Binder substitutions against a Helicobacter AbiEii/AbiGii family toxin

One target glutamate stands out at this site, because side chains from both helices of the starting binder close around it. The target is a Helicobacter nucleotidyl transferase of the AbiEii/AbiGii toxin family, and its partner is a 65-residue minibinder. All structures and binding effects described here are computed, not measured.

Target sequence: MDGKKSHNRIELTLEEIYHEKLMRCVLENIQNTSLVLKGGTGLYMCYGLNRFSEDLDFDSDKRVEIHRDIEKSIPSDIILDTINLKKDTEMAKRYLIHYLIKEKPQEKHFLKIDISYKTPPFQNEIKVINNIKVVSIACMINNKLHTAFDGPHTRTKARDLFDLHFLAKNYTEHFTPDFAKRLMEFSKDLDQVYNTYYPHVREDTILNKIMDLETIVLELNTIATALHNKYSQIFPTQQTPQHKEPPTPSKGRRR

Starting binder: MTPEQRASNIARHRRSLADRRGFLHRRMRAVREAGGDDAPAQVEYLSLLLAKFERETARRIRALQ

Folding the sequences together gives this model.
């Protein structure tokens, strides 16, 4: 019997420590706005994801102007260079915060903040975790599956596979029967999944150090298959109709 | 569960294990062929991972009997 220690947290580089400090200061200064955190940083900060995440992605039901809030968010050991509003449309806003670390002022860094107005979350989809407004885990799962399966082949990213495994393993009860079936079909060819994602793992400067691709490939298929079989036993009378296919759910809300 | 359903479920678990065994042996072979100072430790880790899935499969089959 092996009493193996499991680390829930990767060791952060110096640059990642400062970057996270900046992100948390921004989150504190915008907490009274309509912004709701989503994406990988929401998983990292609120739901226990054990990889670093660099961007702040938000949904909002109101247009916001956060330039001043960002300016107030700069820690004393970080030097603000510029704040660029790279996108400002009816549907989206993007801030790019260029900064320097006082300890290493030769190196330029940036924080990207994306705000989407397209599909604001309903009130029951908003949670407060660690004093952060964040979308529910069910919304996280829906969004991740949408980007992984509904996009073109350019959505083959190692971080998406890492996050899907994390979600399937730790938030299994939030997967619908359709999601379980799609994930099972995606993951059943073990060699194909491994070979498709291996080069993307190798090129990711974070994941190449921590991502156990063999375990992820095997566990993802194991979890998805078990969940799909469980749902099939609950609903055993449903067969694939020949010509009366139920309508697919309307296009899922993107978060 | 009917006896036919039980036998089918056991066969499914055994086929699944065979697929995982094949995958992990192919991974071990690739690690050996690539070489490097860590190859023996990597092969040992993959062997432990296979043993984990063998134990899990045996447990699931016992639960069906």
């Amino acid at each position: 019997m092996d009493g193996k220690k499991s680390h829930n947290r990767i060791e952060l580089t110096l640059e990642e420590i400062y970057h996270e400090k900046l992100m948390r200061c921004v989150l504190e200064n915008i907490q009274n706005t309509s912004l709701v955190l989503k994406g990988g940083t929401g998983l990292y900060m609120c739901y226990g994801l054990n990889r670093f995440s660099e961007d702040l992605d938000f949904d909002s039901d109101k247009r916001v102007e956060i330039h001043r809030d960002i300016e107030k968010s700069i820690p004393s050991d970080i030097i603000l260079d510029t704040i660029n509003l790279k996108k400002d449309t009816e549907m989206a806003k993007r801030y790019l915060i260029h900064y320097l670390i006082k300890e290493k002022p030769q190196e330029k860094h940036f924080l990207k903040i994306d705000i989407s107005y397209k599909t604001p979350p309903f009130q029951n989809e908003i949670k407060v975790i660690n004093n952060i407004k964040v979308v529910s885990i069910a919304c996280m799962i829906n969004n991740k599956l949408h980007t992984a399966f509904d996009g073109p082949h350019t959505r083959t990213k190692a971080r998406d596979l890492f996050d899907l495994h994390f979600l399937a393993k730790n938030y299994t009860e939030h997967f619908t029967p359709d999601f379980a079936k799609r994930l099972m079909e995606f993951s059943k060819d073990l060699d194909q999944v491994y070979n498709t994602y291996y080069p993307h793992v190798r090129e990711d400067t974070i994941l190449n150090k921590i991502m156990d691709l063999e375990t992820i490939v095997l566990e993802l298929n194991t979890i998805a298959t078990a969940l799909h079989n469980k749902y099939s036993q609950i609903f055993p009378t449903q067969q694939t109709p020949q010509h009366k296919e139920p309508p697919t759910p309307s296009k899922g809300r993107r978060r | 569960m009917t006896p036919e359903q039980r036998a089918s479920n056991i066969a499914r678990h055994r086929r699944s294990l065979a697929d995982r065994r094949g995958f992990l042996h192919r991974r071990m072979r690739a690690v050996r062929e690539a070489g490097g100072d860590d190859a023996p430790a990597q092969v040992e880790y993959l062997s432990l991972l296979l043993a984990k899935f063998e134990r899990e499969t045996a447990r699931r089959i016992r639960a069906l009997q």

That glutamate is E214, and the binder's F23, R27, L46 and L49 all rest against it. Nearby, target L218 offers a hydrophobic surface, while D191, D212 and E219 add more negative charge. Each design is built on the running best, initially the starting binder.

If the binder is given L46N, it will likely bind the target far worse. L46, on the second helix, lies against target E214, and with asparagine there the binder has no reliable placement. The shorter, polar amide probably cannot cover the glutamate's methylene groups as leucine does.

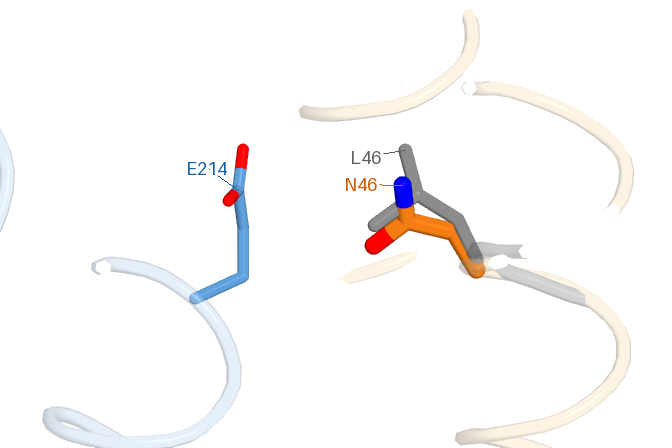
L46N overlaid on the earlier pose beside target E214, with the old side chain gray, the new one orange and target residues blue. These views use one predicted model apiece and draw its polar contacts as dashes; a bond that most other predictions lack is treated as absent in the text.

Once Y45G+L46S is made, the binder is predicted to grip the target far more loosely than the running best does. Binder Y45 hydrogen-bonds to target D212 and T215. Glycine removes that side chain and may loosen the helix, while serine offers E214 little to lean on. No convincing complex emerges, and the two effects cannot be separated.

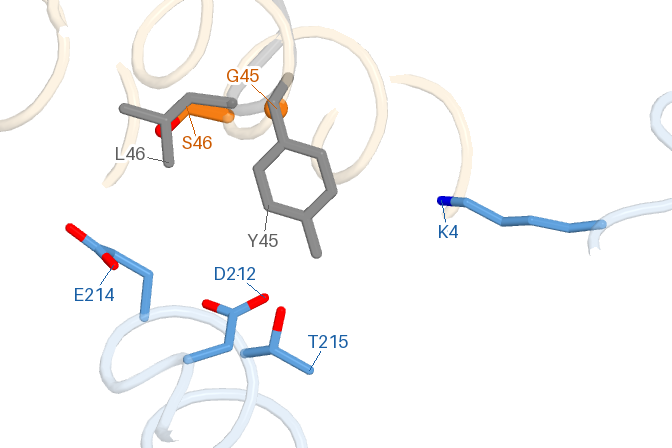
Y45G+L46S overlaid on the earlier pose, near target D212, E214 and T215.

In the F23H+Y45R variant, predicted recognition of the target is far poorer than in the running best. F23, on the binder's first helix, nestles among target L190, D191, Y194, E214, V217 and L218. A smaller, more polar ring may suit that pocket badly, but the tyrosine at binder position 45 is lost too, and the pose is too uncertain to assign blame.

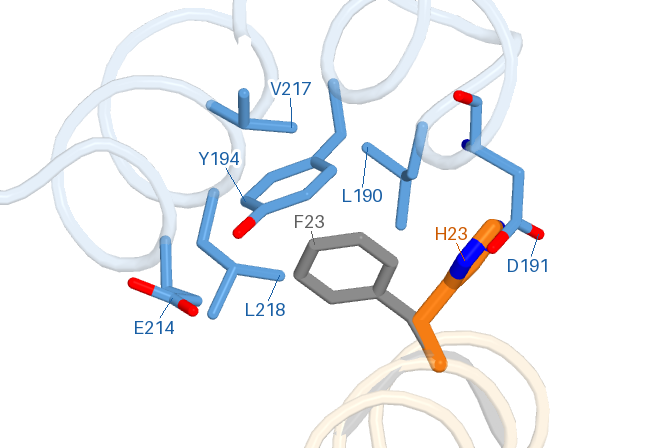
F23H overlaid on the earlier pose, among target L190, D191, Y194, E214, V217 and L218.

With L46H, the modelled binder appears to bind much less tightly. Leucine's contact with target E214 gives way to an unsettled pose. Histidine has ample bulk, so size alone seems insufficient here; its flat, polar ring may be a poor substitute for an aliphatic chain.

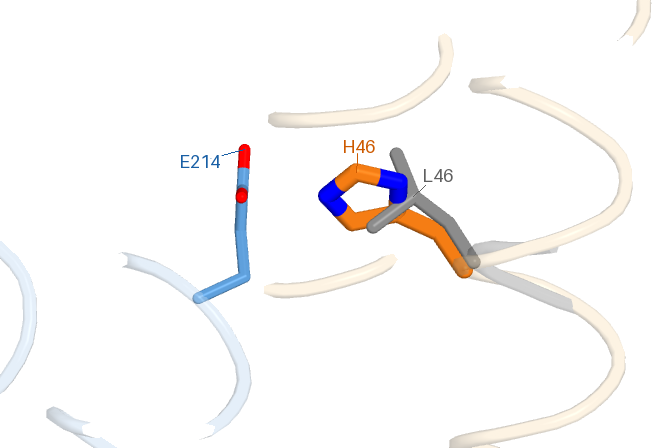
L46H overlaid on the earlier pose, beside target E214.

Introduce F23G and what you get is a steep decline in predicted binding. Glycine leaves nothing to fill the space around target L190, Y194 and V217, and the binder no longer docks convincingly. This time the loss belongs to position 23 alone, probably through missing hydrophobic contact and a more flexible helix.

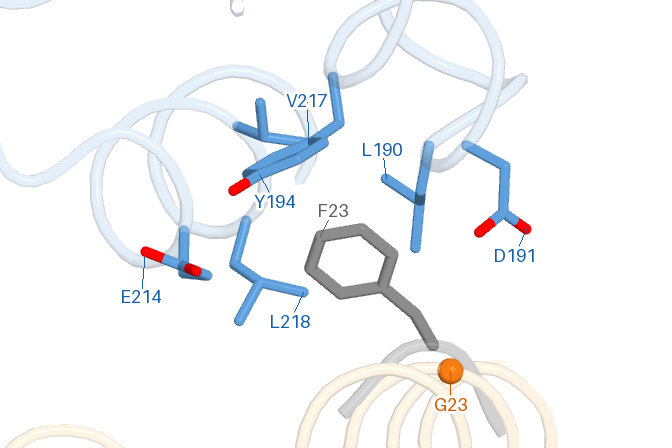
F23G overlaid on the earlier pose, with target L190, Y194, V217 and L218 around it.

Given R20K+F23Q, the binder is expected to bind far worse. Binder R20 lies on target L218 and hydrogen-bonds to N221 and T222. Lysine keeps its charge but not its branched head, while glutamine puts an amide in the phenylalanine pocket. I suspect the latter, although a double substitution with no dependable pose cannot settle it.

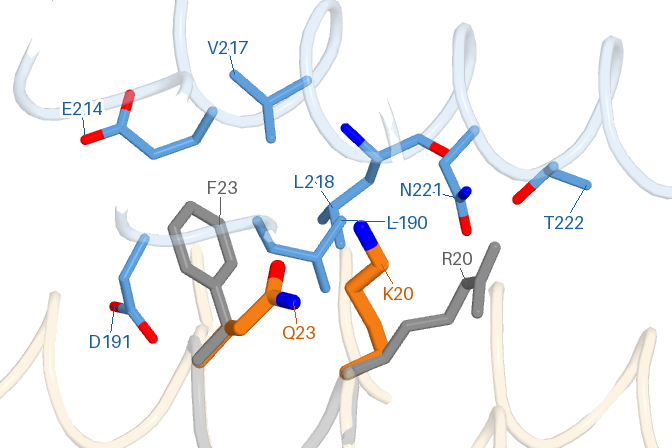
R20K+F23Q overlaid on the earlier pose, near target L190, V217, L218, N221 and T222.

Once R12M is made, the binder is predicted to grip more tightly than the running best does. R12, on the first helix, only grazes target N229, whereas methionine settles against T225, A226 and N229. Binder N9 also gains hydrogen bonds to target N229 and Q233, although binder R27 loses its packing against E214. A flexible, uncharged chain seems to suit this neutral stretch of target helix. R12M is carried forward.

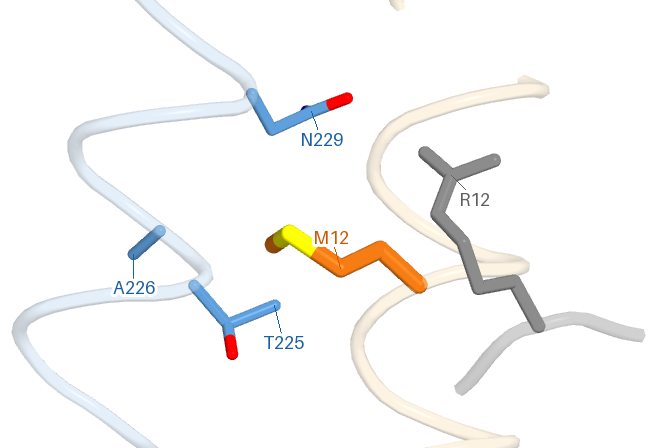
R12M beside target T225, A226 and N229.

In the R26I variant, computed recognition is much poorer than in the running best. R26, on the first helix, rests against target D191 and forms a salt bridge with it. Isoleucine cannot pair with that charge, and the binder finds no clear seat. The lost bridge is one possible cause; a greasy, beta-branched side chain beside a carboxylate is another.

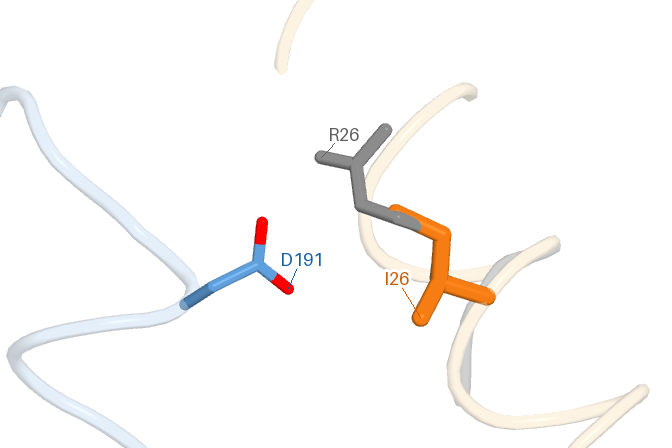
R26I overlaid on the earlier pose, beside target D191.

With F53Y, the binder appears in the prediction to bind less tightly. F53, on the second helix, touches target L218 and E219, and tyrosine keeps only L218. Binder R27 regains its packing on E214, but N9 loses its hydrogen bonds and M12 leaves target T225. Accommodating the hydroxyl may shift the whole binder, so phenylalanine stays.

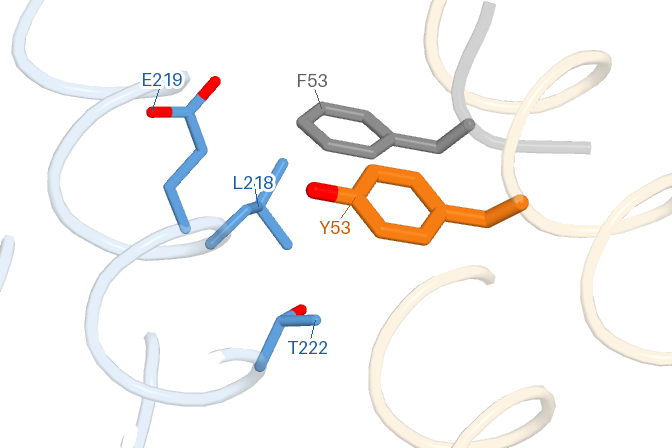
F53Y beside target L218, E219 and T222.

Introduce Y45R+R60K and the result is an improvement in predicted binding. At binder position 45, hydrogen bonds to target D212 and T215 give way to salt bridges with D212 and E214. Binder R27 and L49 gain packing against target E214 and T215 respectively, while position 60 only brushes target T222 before and after. A positive charge beside those acids is a plausible explanation, but neither substitution is tested alone. Both are carried forward.

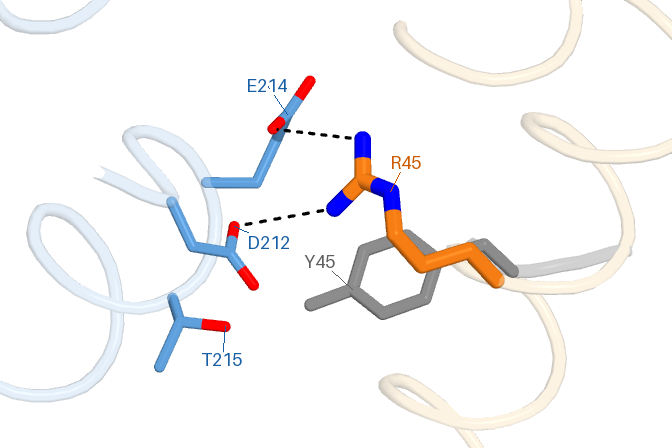
Y45R beside target D212, E214 and T215.

If the binder is given R27F, it is predicted to bind far worse. R27, on the first helix, lies against target Y194 and E214, hydrogen-bonding to the tyrosine and forming a salt bridge with the glutamate. Phenylalanine can make neither polar interaction, and its rigid ring may crowd those residues. No trustworthy pose remains.

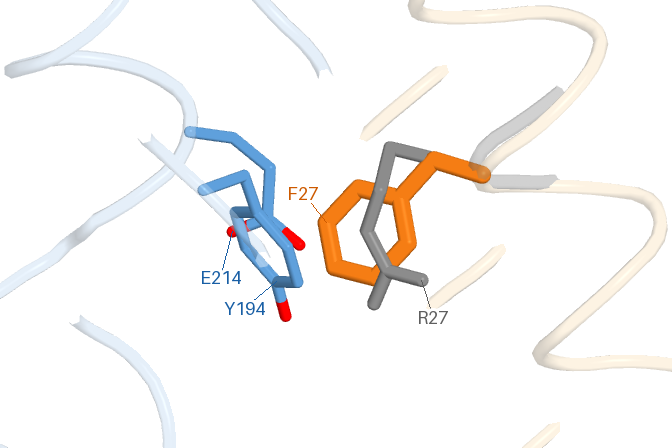
R27F overlaid on the earlier pose, beside target Y194 and E214.

Once F23V is made, the binder is expected to hold the target far more loosely than the running best does. Here F23 contacts target L190, D191, Y194, E214 and L218, while the valine variant cannot be placed with confidence. Hydrophobicity alone seems inadequate, presumably because valine lacks the ring's reach and breadth.

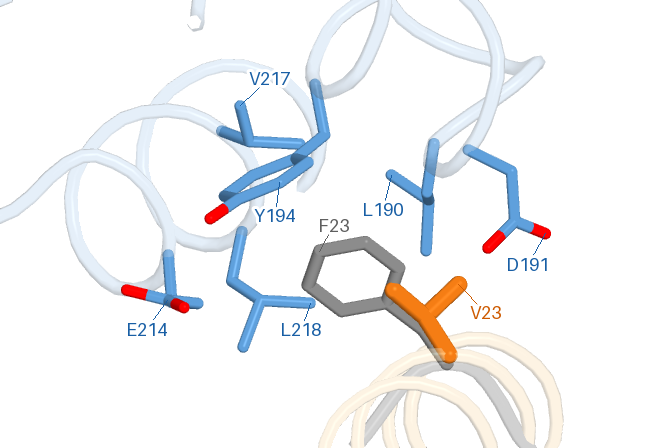
F23V overlaid on the earlier pose, among target L190, D191, Y194, E214, V217 and L218.

In the R20A variant, predicted recognition is improved over the running best. Alanine gives up arginine's packing and hydrogen bond with target T222 but still touches L218. Its binder neighbors rearrange: F23 trades target L218 for V217, F53 trades E219 for T222, and L24 leaves L218. These exchanges do not obviously explain the gain, though a small, helix-favoring residue may let the surfaces settle together. R20A is carried forward.

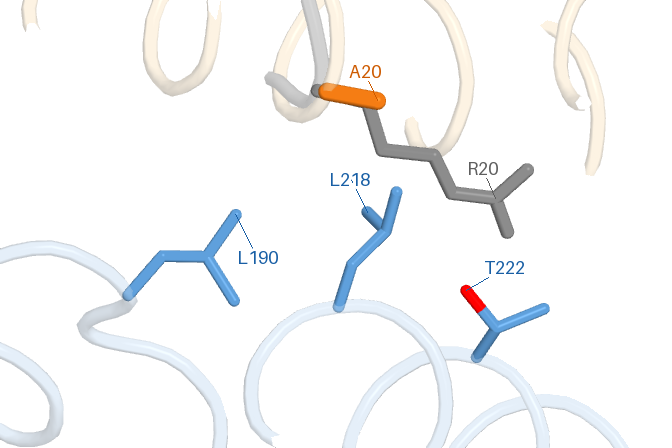
R20A beside target L190, L218 and T222.

With R26E, the modelled binder appears to bind about as tightly. The salt bridge to target D191 disappears, and glutamate makes only glancing contact. The bridge therefore looks dispensable, at least in this background, and the earlier isoleucine result may owe more to shape or hydrophobicity than to lost charge. The running best keeps R26.

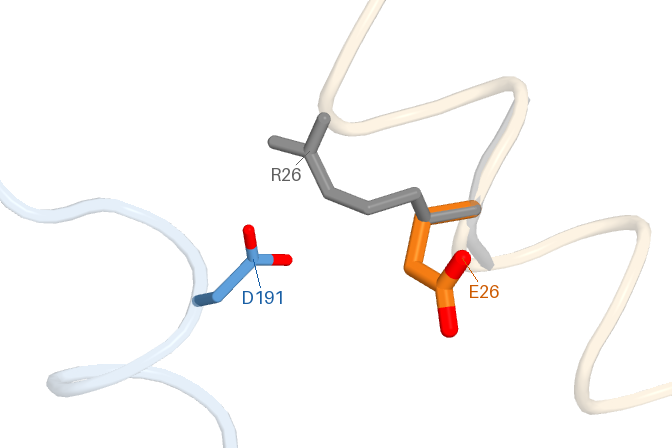
R26E beside target D191.

Introduce L46K and you get no real shift in predicted binding. Lysine keeps leucine's packing against target E214 and adds a salt bridge to it, and binder L24 now reaches E214 too. However, binder R45 loses its bridges to D212 and E214, so the gains and losses may cancel. Lysine's aliphatic stem could supply what asparagine and histidine lack, although those were tried in the starting binder. L46 stays.

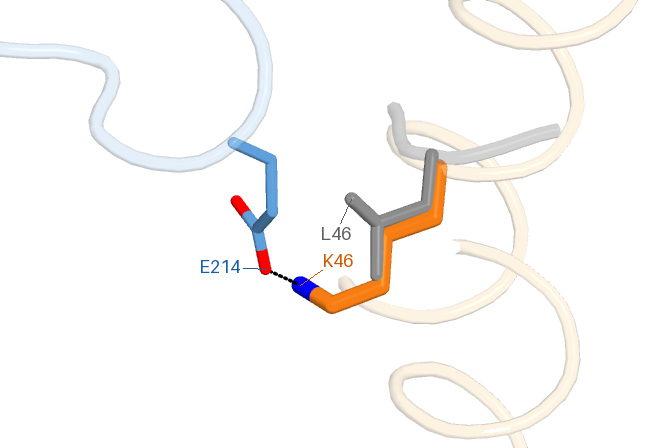
L46K beside target E214.

If the binder is given R27N, it will likely bind much as the running best does. Asparagine scarcely reaches target Y194 and E214, giving up arginine's hydrogen bond, salt bridge and packing. Those contacts seem optional here, which suggests that phenylalanine's trouble is its bulky, nonpolar ring, though that design also lacks R20A. R27 is retained.

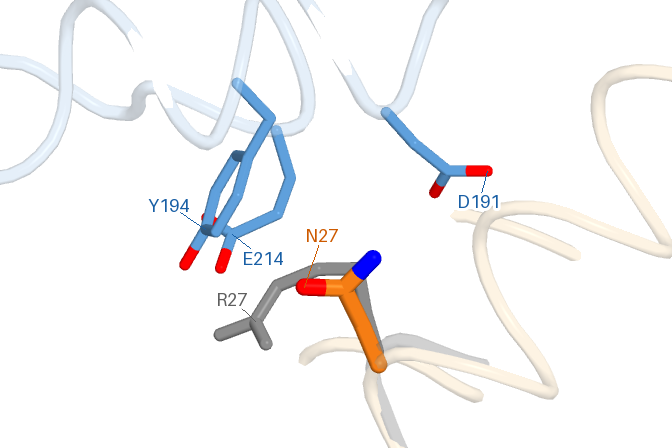
R27N beside target D191, Y194 and E214.

The best design overall carries R12M+R20A+Y45R+R60K. It is predicted to bind far better than the starting binder, and its interface is modelled with confidence.

Final binder: MTPEQRASNIAMHRRSLADARGFLHRRMRAVREAGGDDAPAQVERLSLLLAKFERETARKIRALQ

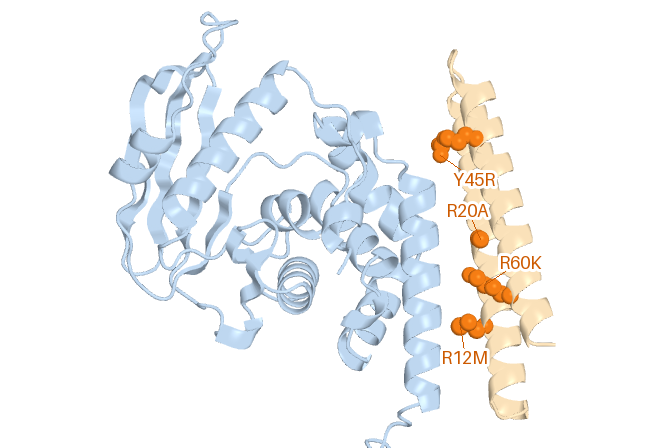
The whole final complex, with the target pale blue, the binder pale orange and the side chains that differ from the start as orange spheres.

The predictions favor a binder anchored by phenylalanine at position 23, seated among target L190, D191, Y194, E214 and V217. Position 46 does best with an aliphatic stretch against target E214, from leucine or lysine, and position 53 prefers phenylalanine to tyrosine over target L218. Methionine at 12 extends the interface to target T225, A226 and N229, with binder N9 and Q5 hydrogen-bonding as far along as Q233. Alanine is preferred to arginine at 20. Arginine at 45 pairs with target D212 and E214, though its benefit is seen only alongside R60K.

What the predictions disfavor is a smaller or more polar residue at binder position 23, asparagine or histidine at 46, and hydrophobic replacements such as isoleucine at 26 or phenylalanine at 27. Those two positions tolerate the polar replacements tried, despite losing their salt bridges. Acidic as this site is, the modelled outcomes favor getting the packing to fit before adding charge pairs.